# Reshaping an antibody Fv against an Hpt domain-containing protein

The target was an Hpt domain-containing protein from Hyphomicrobiales: MASAAVLEIEDHMNPHAVQPQASGRPVDLVHLSRFTLGDDKLQREVLQLFRVQANLFLERLESAGDVTKWHEAAHTIKGSARGIGAWSVAKAAEGAEQLNGPASQRAAEALDALRSAVCDATKYIDRLLAEH

The starting Fv, numbered sequentially along each chain, was: VH: EVQLQQSGVELVRAGSSVKMSCKASGYDFTLFAMNWVKQRPGQGLEWIGYNYPKKGEIAYNEKFKGKTTLTVDKSSSTAYMQLRSLTSEDSAVYFCARDRRIILIPFLGYWGQGTTLTVSS VL: DIQMTQIPSSLSASLGDRVSISCRASQDTDDPANWYQQKPDGTIKLLIYFAEVLRSGVPSRFSGSGSGTDYSLTISNLEQEDIATYFCQQEDDSPWTFGGGTKLEIK

The two are predicted to dock like this:
């Protein structure tokens, strides 16, 4: 079962966590195909999972009451995005993660950037899933 | 292929203890938590706890703390659950279940076939 | 502990029918619920996690929805192989708890 093993690599231990500058697409399809070992059913599951997980943790980031909750939510979005090749989401999440929590002067700007990136990725994913 | 093979049927006397096993194959045993779940006839499923070998982390449902001991043997890729001071309430099917982690968050994605325990008076 | 209440406890339906199973948490859950299938031979499989994400290999006639306290599993176009007991589960707060199960039979 090679495809499940690939998805189970932790972010900091992933030897394939290279962030190439992909095309303008919200999800790097070459990376995603490599990540899922070409398994179309697994690819669909991973895309559905990212859509649900990214939105959930974006909501948690928006409602974070302290630095710890802020960092946990941003970190989770960043790791998930890197896993599927959503590089713009990963970059926006890293930007949020670097702040000292929801009281940071730039928190609203970081949230807007991340929300926009997640929205773009989600719309793209919805289109990909509809093609089958 | 991830495979969890559990030990066979147990018939034991009340007051004694039993230790059942769950042998894992097809993955790196140390990287995933092994969970245990109890199923009594007509009462559904109860989560008992897990053992995460990589970190040596063990967690118990408070209901089963004191009744159960979860251990692992990394060299044989085997998880164990010991139940002590057995009563008829412990008669059940016991499952091991490994988390399935996709994009950081784990779920109980792989299940053993279950071990039936019958406690006689 | 978060208690998960499933309705109905048993269900009888015809081949081709659409059925839905309800699961209610005793308090709001931040992490969405999961669904498991237990076949008559006792084997258990994860079907759906995060309330709506279908595990690869699960037929598309299965779907899930819900958030907070109310979750549902829907099976469209029932087939003979869907004879099973279905359990919801929360992993929002320890101890992780399951619903009482719904036994599905095909008449």
């Amino acid at each position: 079962m090679a495809s499940a093993a690939v998805l189970e690599i932790e972010d900091h231990m992933n030897p394939h966590a290279v962030q190439p500058q992909a095309s303008g697409r919200p999800v790097d399809l070459v990376h995603l195909s490599r990540f899922t070992l070409g398994d179309d059913k697994l690819q669909r599951e991973v895309l559905q999972l990212f859509r649900v997980q990214a939105n959930l943790f974006l909501e948690r980031l928006e409602s974070a009451g302290d630095v710890t909750k802020w960092h946990e939510a941003a970190h989770t979005i960043k790791g998930s995005a890197r896993g599927i090749g959503a590089w713009s989401v990963a970059k926006a999440a890293e930007g949020a993660e670097q702040l000292n929590g929801p009281a940071s002067q730039r928190a609203a700007e970081a949230l807007d950037a991340l929300r926009s990136a997640v929205c773009d990725a989600t719309k793209y994913i919805d289109r990909l899933l509809a093609e089958h | 292929e991830v495979q969890l093979q559990q030990s066979g049927v147990e018939l034991v006397r009340a007051g004694s203890s039993v230790k059942m096993s769950c042998k894992a194959s097809g993955y790196d045993f140390t990287l995933f938590a092994m969970n245990w779940v109890k199923q009594r006839p007509g009462q559904g499923l109860e989560w008992i706890g897990y053992n995460y070998p990589k970190k040596g982390e063990i967690a118990y449902n408070e209901k089963f703390k004191g009744k159960t001991t979860l251990t692992v043997d990394k060299s044989s890729s085997t998880a164990y659950m010991q139940l002590r001071s057995l009563t008829s309430e412990d008669s059940a099917v016991y499952f091991c279940a490994r988390d399935r982690r996709i994009i950081l968050i784990p779920f109980l994605g792989y299940w053993g076939q279950g071990t039936t325990l019958t406690v006689s008076s | 502990d978060i208690q998960m209440t499933q309705i109905p406890s048993s269900l009888s339906a015809s081949l081709g029918d659409r059925v839905s199973i309800s699961c209610r948490a005793s308090q709001d859950t931040d992490d969405p619920a999961n669904w498991y299938q237990q076949k008559p031979d006792g084997t258990i499989k994860l079907l759906i996690y995060f309330a709506e994400v279908l595990r690869s290999g699960v037929p598309s006639r299965f779907s899930g929805s819900g958030s907070g306290t109310d979750y549902s599993l829907t099976i469209s176009n029932l087939e003979q192989e869907d004879i099973a007991t279905y359990f919801c589960q929360q992993e929002d707060d320890s101890p992780w708890t399951f619903g009482g199960g719904t036994k599905l039979e095909i008449k």

All structures were modelled, and every effect on binding was predicted from those models rather than measured.

## Round 1

The opening swaps were heavy-chain R101H + light-chain D31I + light-chain S56Y. In the starting template, R101 (CDR-H3) and D31 (CDR-L1) formed salt bridges with target E10 and R60, respectively. S56 (CDR-L2) lay against target K41 and hydrogen-bonded to E45.

The combination was predicted to be severely damaging, and the Fv could no longer be placed reliably. Losing charge pairs while crowding a small polar site may have been responsible, but no swap could be blamed individually.

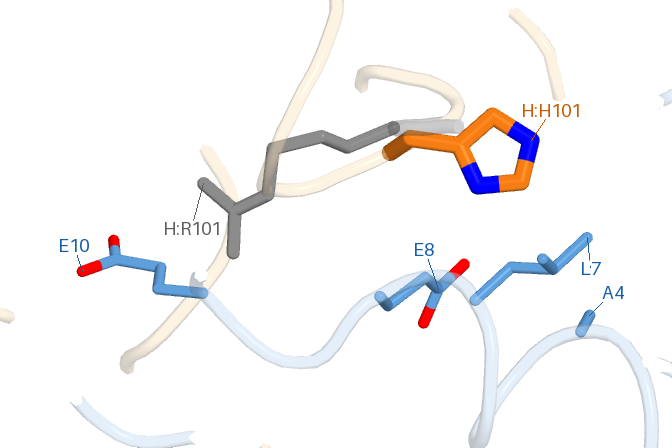
Heavy-chain R101H, laid onto the earlier pose near target E8 and E10, with the old side chain gray, the new one orange and target residues blue. Throughout, dashed lines are the polar contacts of just the one model drawn; the text goes by what most predictions agree on, which may be fewer bonds.

## Round 2

Heavy-chain R101N, alone, replaced the arginine paired with target E10.

It came out far behind in the prediction, with no dependable pose. Asparagine is short and neutral, so this template may have relied on arginine's reach and charge.

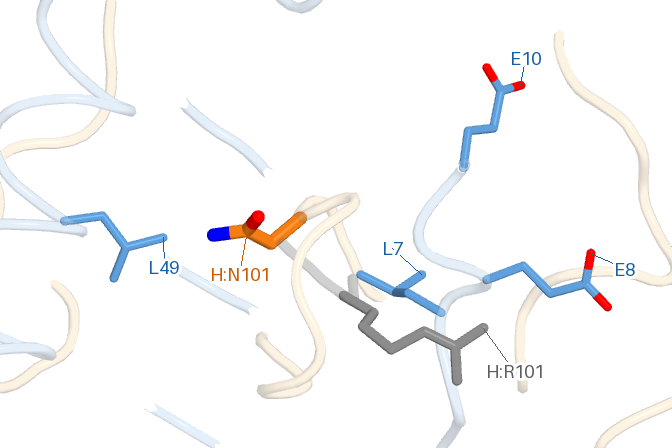
Heavy-chain R101N with target L7, E8 and E10.

## Round 3

Next came heavy-chain L104D + light-chain F50N + light-chain V53F. L104, in CDR-H3, rested on target T76 and G79. In CDR-L2, F50 covered target L49, V52 and Q53, while V53 met Q48, L49 and V52.

The variant underperformed badly in silico, leaving its placement uncertain. Polar side chains at 104 and 50 plausibly gave up hydrophobic burial, and phenylalanine may have been too bulky at 53.

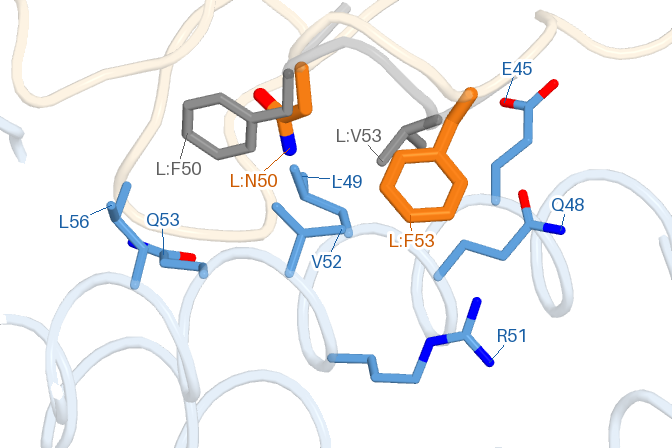
Light-chain V53F + F50N with target Q48, L49, V52 and Q53.

## Round 4

Heavy-chain L104M + heavy-chain I105R + light-chain F50L revisited the contacts of L104 with target T76 and G79 and of F50 with target L49, V52 and Q53. I105 had leaned on target Q53 and F57.

The prediction put this set well behind the template and offered no trustworthy complex. A charge beside target F57 was one suspect, and the loss of F50's broad aromatic face another.

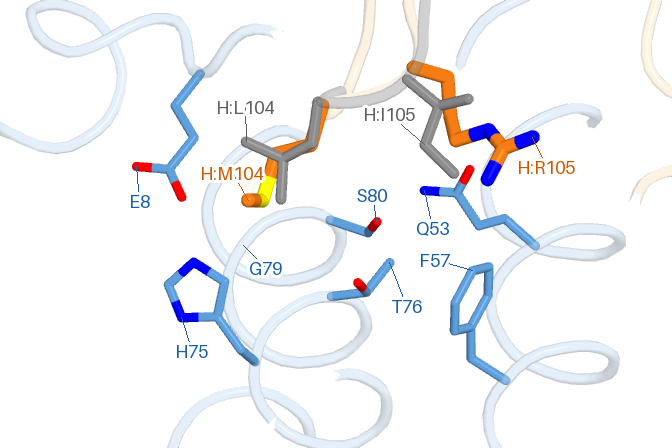
Heavy-chain L104M + I105R with target Q53, F57, T76 and G79.

## Round 5

Heavy-chain L104G removed the side chain resting on target T76 and G79.

This alone was predicted to be highly damaging, and the pose became unreliable. Glycine offers little packing surface and loosens the backbone, either of which could have unsettled CDR-H3 in this template.

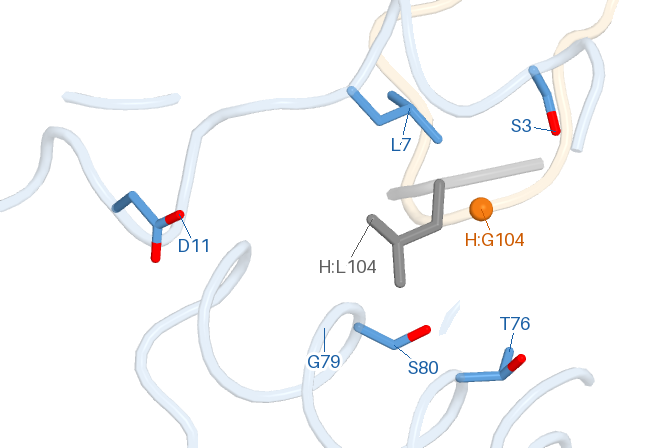
Heavy-chain L104G with target T76, G79 and S80.

## Round 6

Light-chain R55K changed a CDR-L2 arginine that only grazed target E45.

Lysine clearly underperformed in silico, with no well-defined placement. Since the charge was preserved and the original contact marginal, the contacts did not explain the loss.

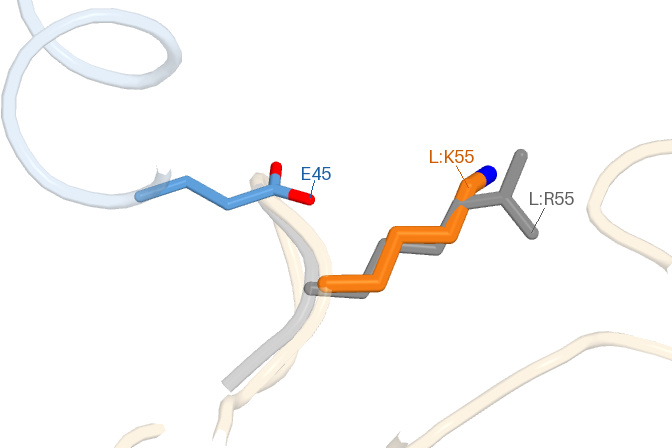
Light-chain R55K beside target E45.

## Round 7

The swaps were heavy-chain I102L + heavy-chain I103L + light-chain D30E. Both CDR-H3 isoleucines touched target L49, and I103 also met S80 and made a backbone hydrogen bond to Q53. D30, in CDR-L1, made a backbone hydrogen bond to target R60.

This variant came out far ahead in the prediction and became the template. L102 now nestled among target I9, L42, E45, V46 and L49. L103 added target F50 to L49 and S80, though its bond to Q53 was not seen here, and E30 kept the bond to R60. Leucine branches farther from the backbone than isoleucine, which may have let it reach deeper into this hydrophobic surface. The swaps were not tested separately.

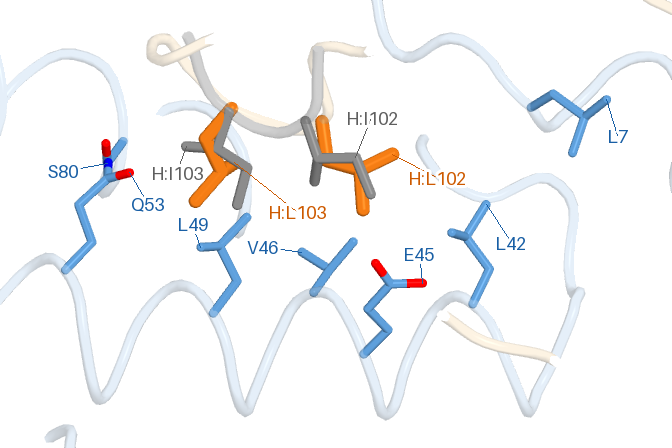
Heavy-chain I102L + I103L with target L42, V46, L49 and S80.

## Round 8

In heavy-chain L102T + heavy-chain Y110H + light-chain E30W, the outgoing L102 occupied the patch around target L42, V46 and L49. Y110, at the end of CDR-H3, hydrogen-bonded to target E8, and E30 to target R60.

Predicted binding fell sharply, and no convincing pose emerged. Small, polar threonine probably filled the patch poorly, although the other swaps could also have contributed.

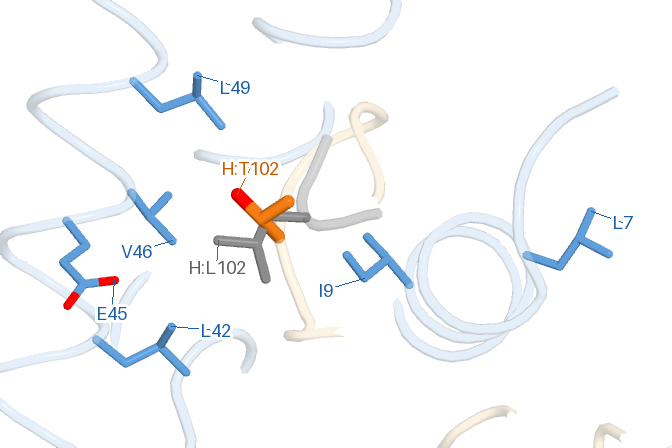
Heavy-chain L102T with target I9, L42, V46 and L49.

## Round 9

Heavy-chain F32H altered a CDR-H1 residue that had touched target E8 at the start but had no persistent contact in the current template.

The swap was predicted to be clearly advantageous and was carried forward. The pose shifted, and H32 just brushed target E8. A more polar ring may suit that acidic neighbor, but so faint a contact hardly accounted for the gain.

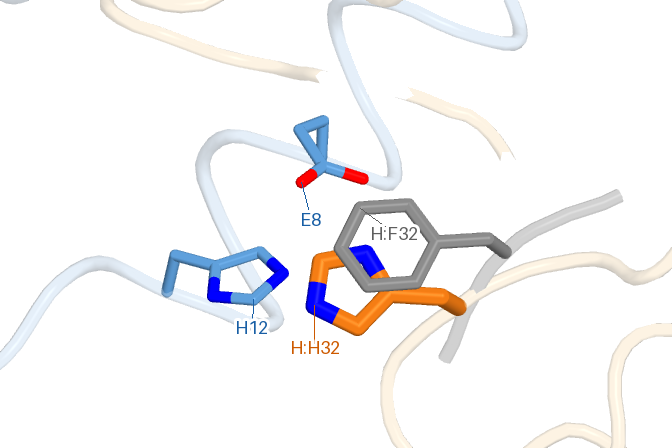
Heavy-chain F32H with target E8 and H12.

## Round 10

This round combined heavy-chain R101N + light-chain D31K + light-chain V53L. R101 now formed its salt bridge with target E8, D31 still paired with target R60, and V53 sat on target L49 and V52.

The trio trailed the template by a wide margin in the prediction, without a reliable pose. Lysine at 31 would face a like charge in R60, a plausible penalty on top of the lost salt bridges.

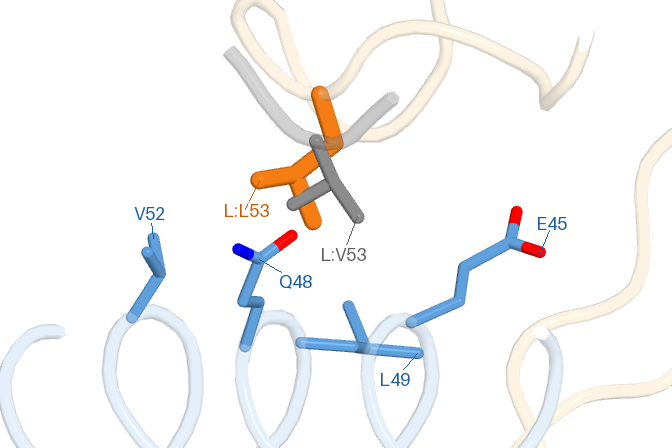
Light-chain V53L with target Q48, L49 and V52.

## Round 11

Heavy-chain R101N + heavy-chain I105V + light-chain V53L again changed the residues meeting target E8 and the L49/V52 patch, and also shortened the isoleucine touching target F57.

It too underperformed heavily in silico, with its orientation unresolved. D31 was intact, so charge reversal was not needed for such a loss. Either shared swap, or poorer reach toward F57, might have contributed.

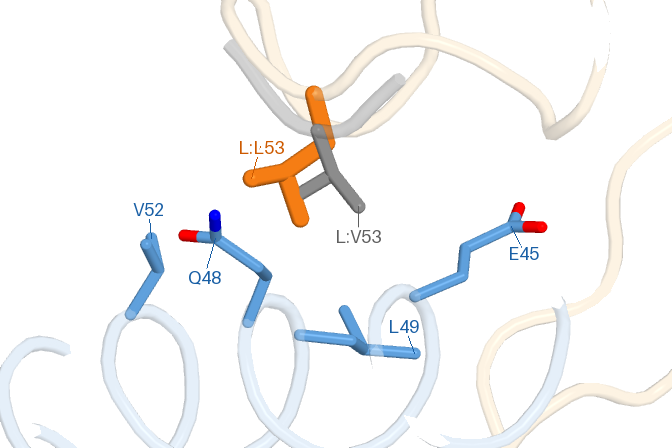
Light-chain V53L amid target E45, L49 and V52.

## Round 12

The swaps here were heavy-chain R101N + heavy-chain L104G + light-chain D92Y. R101 paired with target E8, L104 contacted target I9, T76 and G79, and D92 (CDR-L3) skimmed target M1.

The variant plainly outperformed the template in silico and replaced it. Its new residues made only glancing contacts with the target: N101 with L7 and E8, G104 with L7 and I9, and Y92 with M1 and A2. Elsewhere, heavy-chain Y52 gained contact with target L7, while L102 lost V46.

R101N and L104G had each been predicted to be very damaging in the starting design, so their effects appeared to depend on context. Together, the smaller residues may have made room for the target's N-terminal loop, but D92Y or the inherited swaps could equally have mattered.

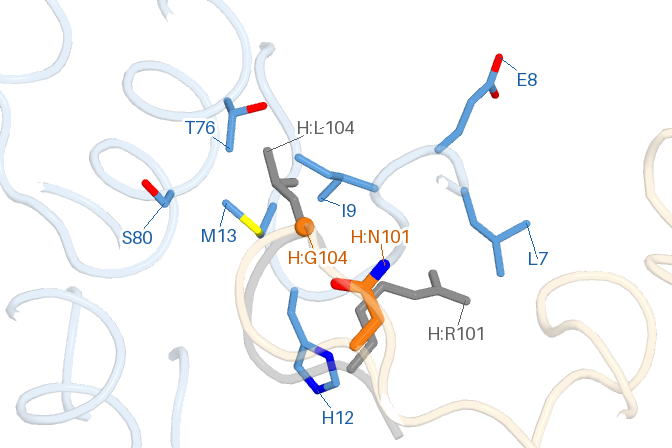
Heavy-chain L104G + R101N with target L7, E8, I9 and T76.

## Round 13

Light-chain P32Y replaced a CDR-L1 proline lying at the fringe of target L56.

A large loss was predicted, and the complex became ill-defined. Proline may have held the loop so that light-chain E30 and D31 could engage target R60, or tyrosine may simply not have fitted.

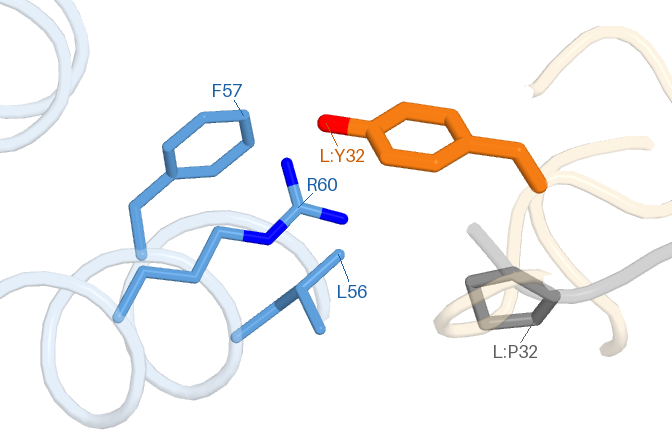
Light-chain P32Y, laid onto the earlier pose, with target L56, F57 and R60.

## Round 14

Heavy-chain Y52V + heavy-chain K54H + light-chain S94I addressed residues facing the target's N-terminal loop. In CDR-H2, Y52 lay against target L7 and K54 formed a salt bridge with E8. S94, in CDR-L3, contacted target M1.

The variant finished far behind in the prediction. V52, H54 and I94 only grazed target L7, E8 and A2, respectively. Valine lacks tyrosine's reach and histidine is mostly neutral, so the hold on this loop probably loosened.

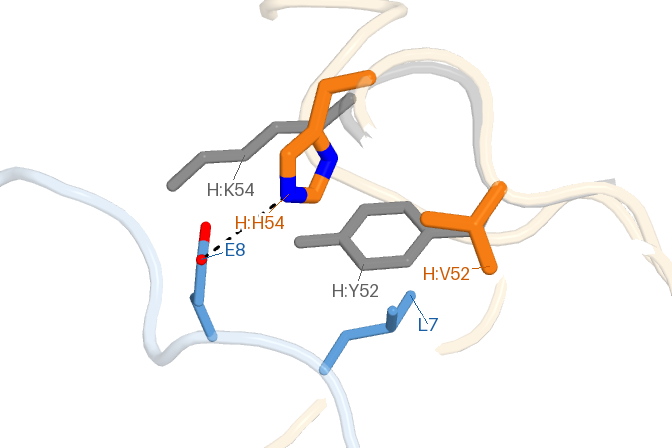
Heavy-chain Y52V + K54H with target L7 and E8, the old binder laid onto the new pose.

## Round 15

In heavy-chain E57K + heavy-chain I105V + light-chain D93G, E57 (CDR-H2) had no lasting target contact, I105 touched target F57, and D93 (CDR-L3) brushed target M1.

The set was predicted to be moderately damaging and was dropped. K57 remained unengaged, G93 still brushed M1, and V105 met target L49 instead of F57. As the pose shifted, heavy-chain Y52 traded target L7 for a hydrogen bond to D11, K54 paired with D11, and N101 met target H12. These new contacts apparently did not repay the lost hydrophobic ones.

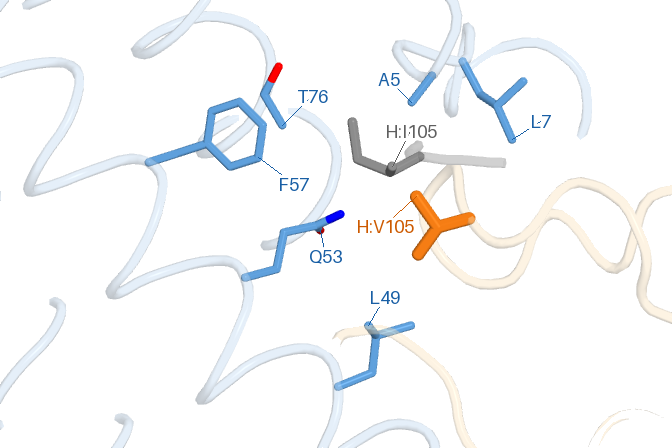
Heavy-chain I105V with target L49, Q53 and F57.

## What the target wants from a binder

The best design came from round 12 and carried heavy-chain F32H + R101N + I102L + I103L + L104G and light-chain D30E + D92Y. It was predicted to be far ahead of the start, with a confidently modelled interface.

Its sequence was: VH: EVQLQQSGVELVRAGSSVKMSCKASGYDFTLHAMNWVKQRPGQGLEWIGYNYPKKGEIAYNEKFKGKTTLTVDKSSSTAYMQLRSLTSEDSAVYFCARDRNLLGIPFLGYWGQGTTLTVSS VL: DIQMTQIPSSLSASLGDRVSISCRASQDTEDPANWYQQKPDGTIKLLIYFAEVLRSGVPSRFSGSGSGTDYSLTISNLEQEDIATYFCQQEYDSPWTFGGGTKLEIK

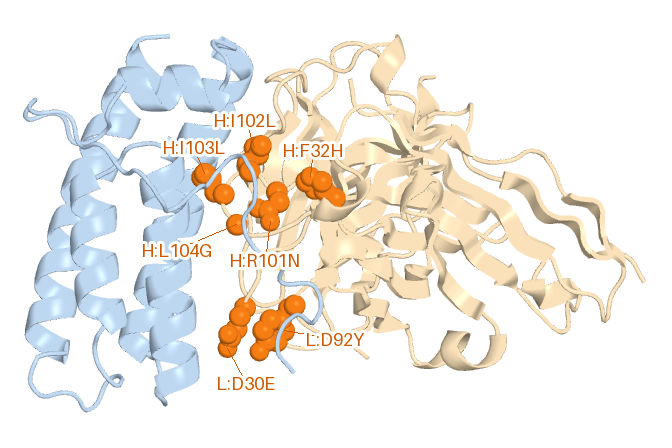
The final complex, with the target pale blue, the binder pale orange and side chains differing from the start as orange spheres.

The predictions favored a hydrophobic center around target L49. Heavy-chain L102 covered target L42, E45 and L49, while L103 reached F35, V46, L49, F50, S80 and I84, with its backbone bond to Q53 present again. Heavy-chain I105 met target F57, and light-chain Y49, F50 and V53 together covered target L49, V52 and L56.

Around that center, the favored design offered complementary polar groups: heavy-chain R100 and light-chain Y49 and S56 for target E45, and light-chain D31 and the E30 backbone for target R60. On the target's N-terminal loop, aromatic heavy-chain Y52 met L7 and positively charged K54 paired with E8.

The predictions argued against light-chain R55K and P32Y, each tested alone. Less directly, they discouraged polar residues in the hydrophobic center, a positive charge facing target R60, and shortening heavy-chain Y52 or I105. Small residues at heavy-chain 101 and 104 were favored only together, alongside light-chain D92Y on an already modified template, so neither should be assumed to transfer alone.